# Side-chain swaps in a minibinder against human C11orf68

The target, UPF0696 protein C11orf68: EDGFTAEHLAAEAMAADMDPWLVFDARTTPATELDAWLAKYPPSQVTRYGDPGSPNSEPVGWIAVYGQGYSPNSGDVQGLQAAWEALQTSGRPITPGTLRQLAITHHVLSGKWLMHLAPGFKLDHAWAGIARAVVEGQLQVAKVSPRAKEGGRQVICVYTDDFTDRLGVLEADSAIRAAGIKCLLTYKPDVYTYLGIYRANRWHLCPTLYESRFQLGGSARGSRVLDRANNVELT

The starting 82-residue minibinder: SETIEVTVTEETSPEEVAEEIVKALEEGAEKVRLTAYGREAIERAFEAILIVAYRLGYRITITIEKRTEDGKTKTIYTISLE

In silico complex, binder last:
């Protein structure tokens, strides 16, 4: 059950990662071209497999925007995975602290704020706001899933460099809210993704560290952030 | 109360469907109904339901129905919270 499910989910995630991505890369593309690119590839119309009538004729795994300061650094993912396998056979307990320490040791520190939106104007508008924030330097990297054949909600991922840097994670939340995003956000470290650990896992680990809820008249950031691990509100 | 309908195919991501189900239930949906036709789609629907069960951390009720329409059999999963 758990082994089969984890392998299946990992295989589907790898397929999206390995298919072509549509990328606006601010390091090599002038910012003045962003609006035309957004108009050409709205995420509600870019299809996963290149359906007739969509702007893409080939499969698209992700639509992404890289900021000027983006520096790809996945860390020591192979070492992380090897240490994870050794840990599972060692008999030592597997806890959230274990995952945090593995991530620190192997420098796999990135994480992401997630939002889920139905296809249509709200999704495309939210994506455009996030993409502009990335190109303008308030955020570093974001991606959005393409439209699935059966519909359903799509996901926008907004990356941060270090999930252990609470201030940096909260600053990204503020930048997302400044872009006009009012939906629920959840924050997940990439270490869980690289190890194939999803919400349903045999160790009962919770990959969601933070939840952010929009709040008028609240904190200066315009949101309430809950630390899921300690059940403590951060503002 | 609302029932959210989801169609599952052999190309469906169980994780994405599970995220959709969890969000719908958190937003007040009373039930989620999954429809699957064929062995691969049924397996993906079942994987999604298992993900939901682990993620919610409390008891859920799953009802399984088979219906035949136009000579084709499809499977409907109904998930509700208790």
């Amino acid at each position: 059950e758990d082994g089969f499910t984890a392998e299946h989910l990992a295989a589907e995630a790898m397929a999206a990662d390995m298919d072509p991505w549509l990328v606006f890369d601010a390091r090599t593309t002038p910012a003045t071209e962003l609006d035309a690119w957004l108009a050409k590839y709205p995420p509600s119309q870019v299809t996963r497999y290149g359906d007739p009538g969509s702007p893409n004729s080939e499969p698209v795994g992700w639509i992404a925007v890289y900021g000027q300061g983006y520096s790809p650094n996945s860390g020591d993912v192979q070492g992380l995975q090897a240490a994870w396998e050794a840990l599972q056979t060692s008999g030592r307990p597997i806890t959230p602290g274990t995952l945090r320490q593995l991530a620190i040791t192997h420098h796999v520190l990135s994480g992401k704020w997630l939002m889920h939106l139905a296809p249509g104007f709200k999704l495309d508008h939210a994506w455009a706001g996030i993409a502009r924030a990335v190109v303008e330097g308030q955020l570093q990297v974001a991606k959005v899933s393409p439209r699935a054949k059966e519909g359903g909600r799509q996901v926008i991922c907004v990356y941060t460099d270090d999930f252990t840097d609470r201030l940096g994670v909260l600053e990204a939340d503020s930048a997302i809210r400044a872009a006009g995003i009012k939906c629920l956000l959840t924050y997940k470290p990439d270490v869980y993704t690289y190890l194939g650990i999803y919400r349903a896992n045999r160790w009962h680990l919770c990959p969601t560290l933070y939840e952010s809820r929009f709040q008028l008249g609240g904190s200066a950031r315009g949101s309430r952030v809950l630390d899921r691990a300690n059940n403590v509100e951060l503002t | 109360s609302e029932t959210i309908e989801v169609t599952v195919t052999e190309e469906t991501s169980p994780e994405e469907v599970a995220e959709e189900i969890v969000k719908a239930l958190e937003e007040g949906a009373e039930k989620v109904r999954l429809t699957a036709y064929g062995r691969e789609a049924i397996e993906r629907a079942f994987e999604a339901i298992l993900i939901v069960a682990y993620r919610l951390g409390y008891r859920i009720t799953i009802t399984i129905e088979k219906r035949t329409e136009d000579g084709k059999t499809k499977t409907i999963y109904t998930i509700s919270l208790e």

The site lay around the target's C-terminal strand, N231 to T235, and the preceding loop residue N230. Nearby target helices supplied hydrophobic surface through I104, L167 and L170, and positive charge through R100 and R166, while a loop presented D162, T164 and D165.

All structures and binding outcomes here were computed, and none was measured. Each design made swaps in the best binder so far, the working design. At first that was the starting sequence, which the model could not place reliably on the target.

## 1. I62V

I62V in the binder left predicted binding as poor as before. Trimming a methyl group from this third-strand residue produced no dependable binding mode, so the starting sequence stayed.

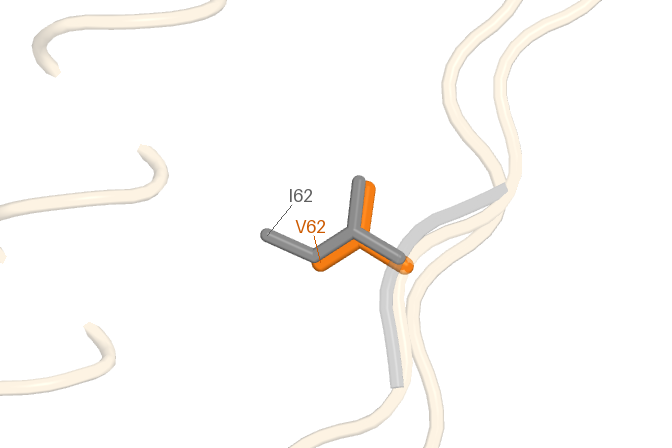
I62V with the old binder laid onto the new pose, old side chain gray and new orange; target residues, blue in close-ups, are too distant to appear here. Here and below, any dashes link polar atoms that lie close in one sampled model; the text counts only contacts that most of the models share.

## 2. Y54F

My read on Y54F, from the prediction, was probably no real difference. Without this hydroxyl on its second helix, the binder still had no settled position, and the swap was dropped.

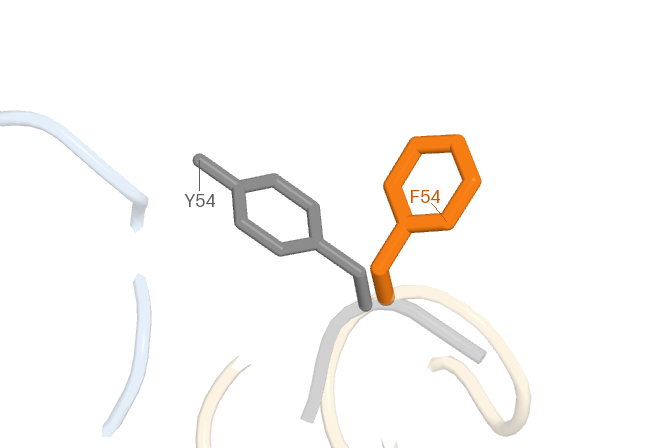
Y54F with the old binder laid onto the new pose and no target residue near enough to draw.

## 3. F46L+L50I+Y54K

For F46L+L50I+Y54K, the model expected binding to hold at the same poor level. The second helix gave up two aromatic rings, but no trustworthy interface emerged, and nothing was kept.

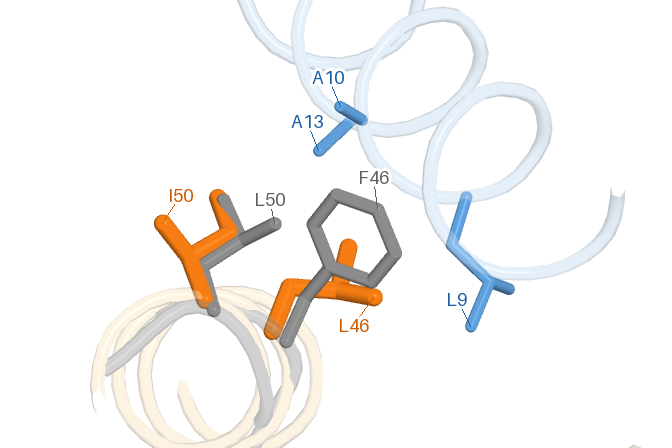
F46L and L50I near target L9, A10 and A13, with the old binder overlaid on the new pose.

## 4. F46W+L50I+T63S

With F46W+L50I+T63S, the target was predicted to be held far more tightly. The binder now docked, its W46 lying against target R166, V232 and L234 and its I50 against target N230. On its third strand, S63 grazed target T235.

I suspected the tryptophan, whose broad ring can span aliphatic side chains and the flat face of an arginine, though this design did not isolate it. All three swaps entered the working design.

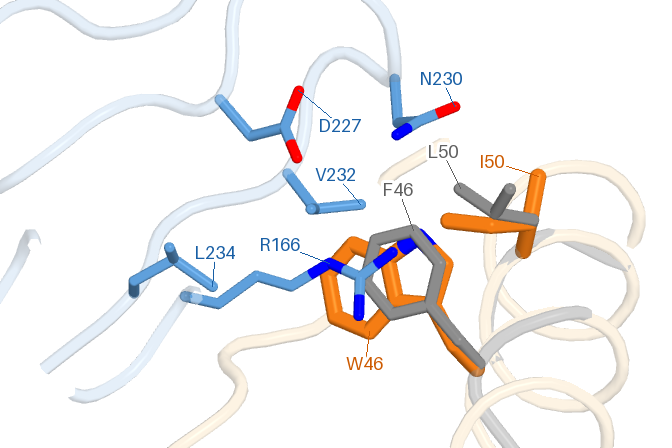
F46W and L50I beside target R166, D227, N230, V232 and L234, with the old binder overlaid on the new pose.

## 5. Y54K+R59K+I62V

The Y54K+R59K+I62V variant was modelled as binding more tightly than the working design, and replaced it. Binder positions 54 and 59 had no lasting target contact before or after. V62, like the isoleucine, rested on target V232 and L234 and paired its backbone with target E233 and T235, as neighbouring strands do in a sheet. These unchanged contacts did not explain the gain.

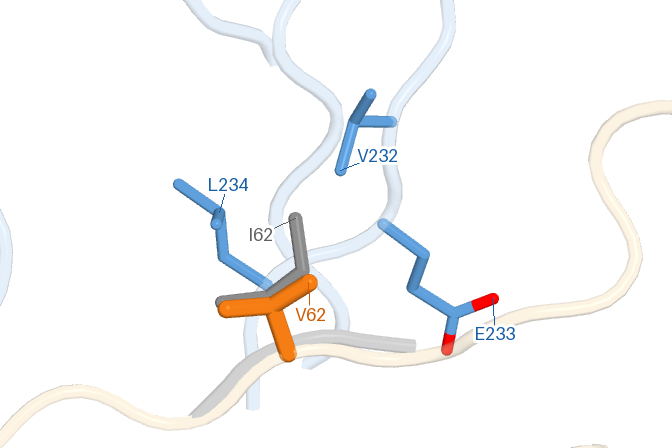
I62V beside target V232, E233 and L234.

## 6. W46F+K59R+S63T

Owing to W46F+K59R+S63T, the modelled complex weakened sharply. Binder W46 had covered target R166, D227, V232 and L234, whereas K59 had no steady partner and S63 only brushed target T235. With the swaps, reliable docking disappeared. The smaller ring seemed the likeliest cause, and the set was discarded.

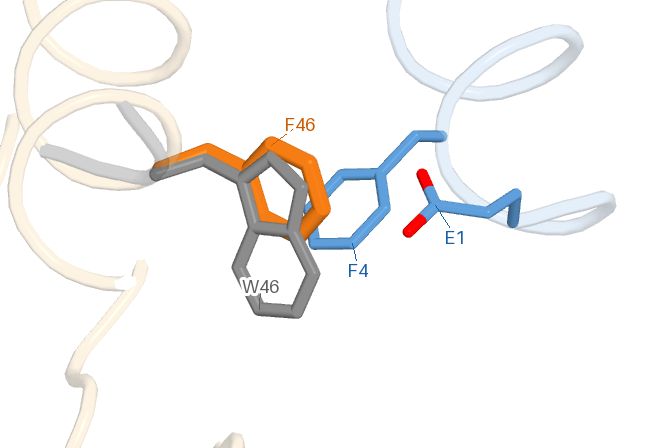
W46F near target E1 and F4, with the old binder superposed on the new pose.

## 7. W46L+K59R

W46L+K59R in the binder greatly weakened predicted binding, and was also discarded. Again no convincing placement remained. Leucine is hydrophobic but probably too small to cover the tryptophan's patch, although K59R, shared with design 6, could not yet be excluded.

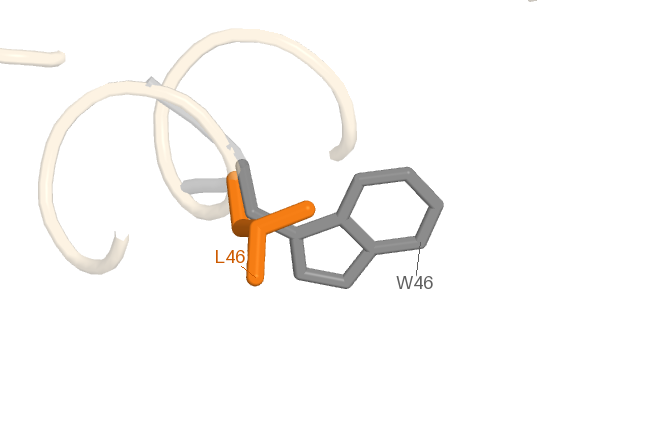
W46L with the old binder superposed on the new pose and no target residue within drawing range.

## 8. K59R+S63T+I64L

I read the prediction for K59R+S63T+I64L as probably no real change in affinity. Binder R59 found no steady partner, T63 gained a hydrogen bond to target T235, and L64 met target R166, L167 and L170 just as isoleucine had. The working design stayed. Since K59R and S63T were tolerated here, losing W46 looked like the cause of the previous two collapses.

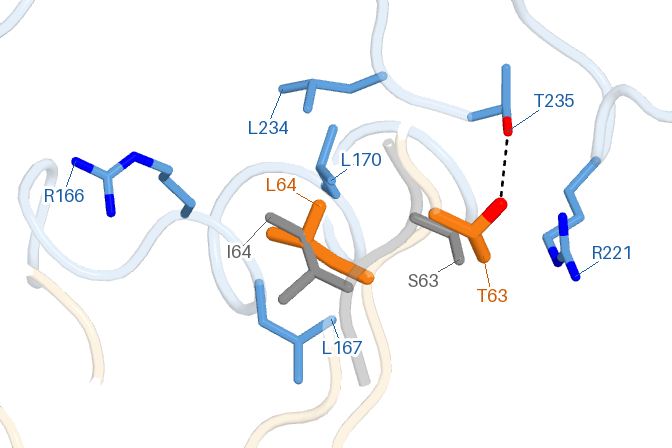
I64L and S63T with target R166, L167, L170, R221, L234 and T235.

## 9. K59A+S63T

For K59A+S63T, the model expected binding to rise substantially, and both were carried forward. Locally little happened: A59, in a binder loop, just reached target N231, and T63 skimmed target T235 as serine had.

Elsewhere, binder E43 settled against target I104 and T164, and binder E47 formed a salt bridge with target R100. An unfavourable approach of binder E82 to target E233 disappeared, as did the packing of binder Y58 and V62 on target N231 and L234, respectively. The binder may have reseated itself, but neither swap could take sole credit.

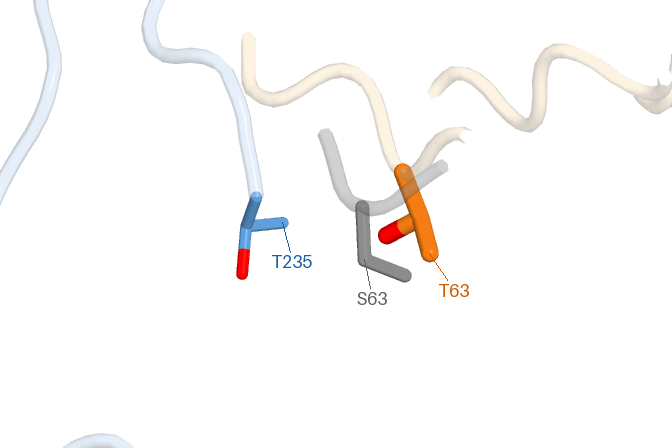
S63T beside target T235.

## 10. A59T

With A59T, the target was expected to be held more tightly. Threonine packed against target N231 where alanine had hardly reached it. That added surface plausibly outweighed the contacts lost between binder E43 and target I104 and between binder I60 and target V232. T59 joined the working design.

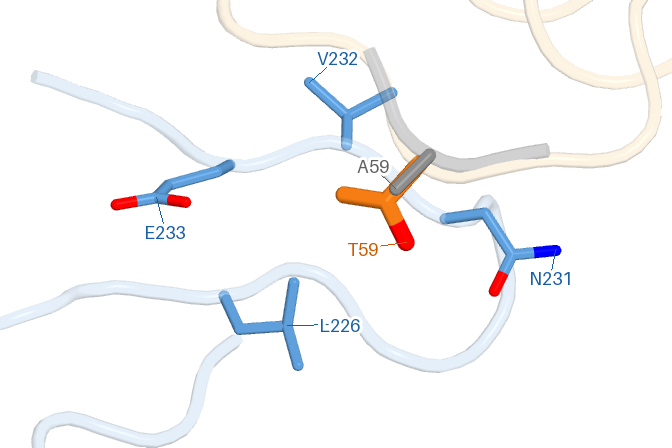
A59T with target L226, N231, V232 and E233.

## 11. R39I+A53N

The R39I+A53N variant was predicted to bind far less tightly than the working design, and was rejected. Binder R39 had leaned on target I104, formed a salt bridge with target D162 and hydrogen-bonded to target T164. An isoleucine side chain can make neither polar interaction. Binder A53 had lightly touched target N230, N231 and V232, where asparagine might have been crowded. Either swap could explain why the binder no longer docked reliably.

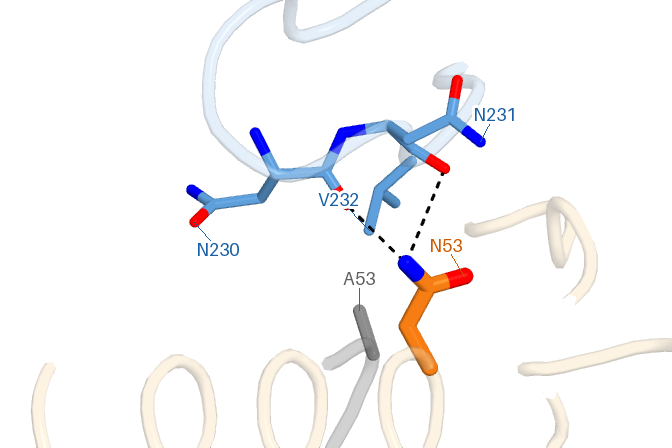
A53N with target N230, N231 and V232.

## 12. T59R+I64V

Owing to T59R+I64V, the computed complex strengthened slightly, and both swaps were kept. Binder R59 hydrogen-bonded to target N231 and extended its packing to target L226 and E233, but approached target R224 and R228, whose like charge may have limited the benefit.

Binder V64 lost touch with target L234 while retaining target R166, L167 and L170 and its backbone bond to target T235. Binder I60 regained target V232, and binder Y77 came against target R166.

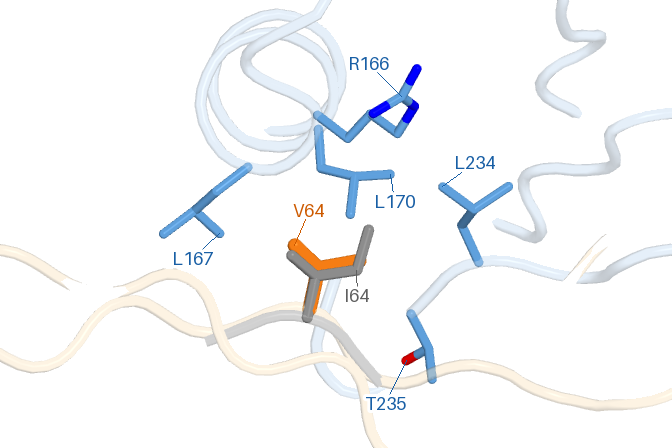
I64V with target R166, L167, L170, L234 and T235.

## 13. T61N

T61N in the binder severely weakened predicted binding, and was dropped. The threonine had only grazed target E233 and T235, so its contacts hardly explained the loss of a defined interface. It did sit between binder I60 and V62, in the strand that paired with the target. Beta-branched threonine favours an extended backbone more than asparagine does, so my guess was that the pairing suffered.

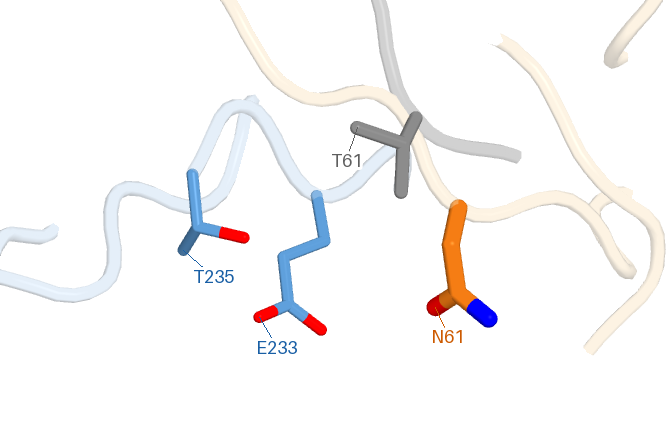
T61N beside target E233 and T235.

## 14. W46Q

My read on W46Q was probably a large loss in modelled affinity. The binder's indole had rested on target R166 and L234, and with smaller, polar glutamine no credible docking survived. This single swap isolated the importance of W46, which stayed.

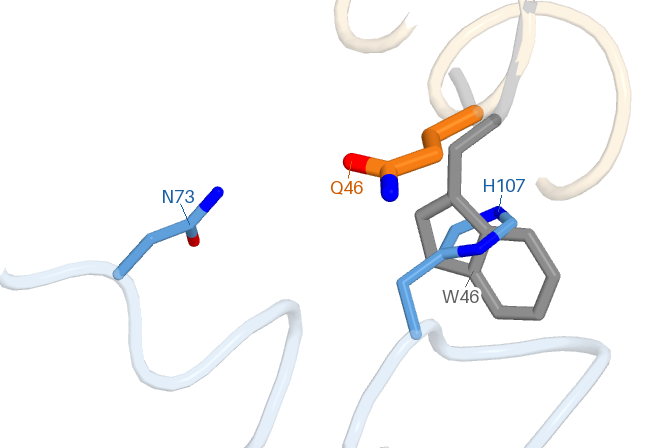
W46Q near target N73 and H107, with the old binder laid onto the new pose.

## 15. Y58R+R59K+V64I

For Y58R+R59K+V64I, the model expected binding to hold about level. Binder position 58 stayed at the fringe of target N231. K59 formed a salt bridge with target E233 and escaped target R228, but gave up target L226 and the hydrogen bond to N231. Binder I64 lost target L170.

Further off, binder E82 gained a salt bridge with target R224, while binder R39 and Y77 stopped packing against target I104 and R166, respectively. Gains and losses apparently cancelled, and the working design stood.

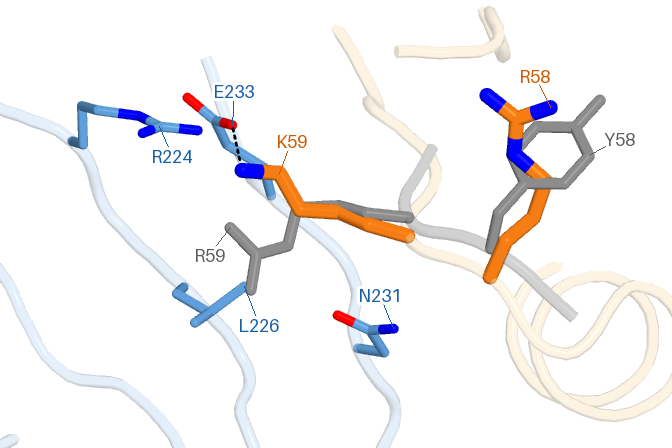
R59K and Y58R with target R224, L226, N231 and E233.

## 16. A53S+K54R+V64I

With A53S+K54R+V64I, the target was predicted to be held more weakly. Binder S53 turned a glancing contact into a hydrogen bond with the backbone of target N230, and R54 newly brushed that residue. As in design 15, however, binder I64, R39 and Y77 lost their packing on target L170, I104 and R166, respectively. Binder K66 also left target L167. The new bond presumably could not repay those losses, and the swaps were set aside.

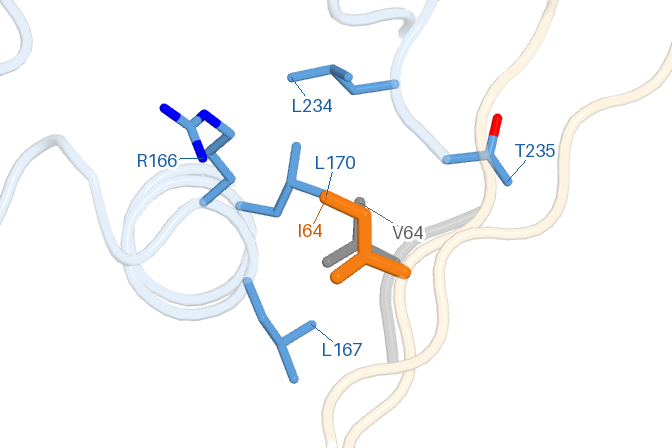
V64I with target R166, L167, L170, L234 and T235.

## What this target wants from a binder

The best sequence was design 12: SETIEVTVTEETSPEEVAEEIVKALEEGAEKVRLTAYGREAIERAWEAIIIVAKRLGYRITVTVEKRTEDGKTKTIYTISLE

It differed from the start by F46W+L50I+Y54K+I62V+I64V, with positions 59 and 63 back at their original residues. It was predicted to bind far better, through a confidently modelled interface.

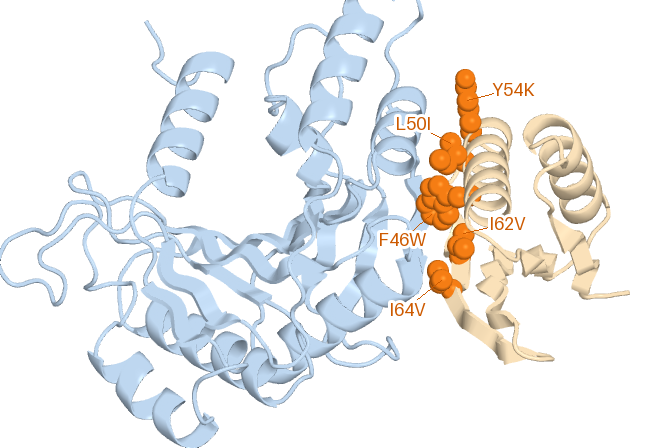
The final complex, target pale blue and binder pale orange, with side chains that differ from the start as orange spheres.

The predictions favoured tryptophan at binder position 46, against target R166 and L234, with binder I50 nearby on target N230. They also favoured a strand of beta-branched residues, in which binder I60, V62 and V64 paired their backbones with target N231, E233 and T235. Position 64 suited an aliphatic side chain reaching target L167 and L170. At position 59, threonine and arginine both packed on target N231, and no simple charge rule emerged.

Polar contacts surrounded this core. Binder R39 formed a salt bridge with target D162, binder E43 with target R100 and R166, and binder K66 with target D165, while binder Y77 hydrogen-bonded to target R166. None of these was tested alone.

The predictions argued against replacing W46 with anything tried here, against asparagine at 61, and against R39I+A53N or, less severely, A53S+K54R+V64I. They favoured preserving the aromatic anchor, strand pairing and surrounding packing over adding an isolated hydrogen bond.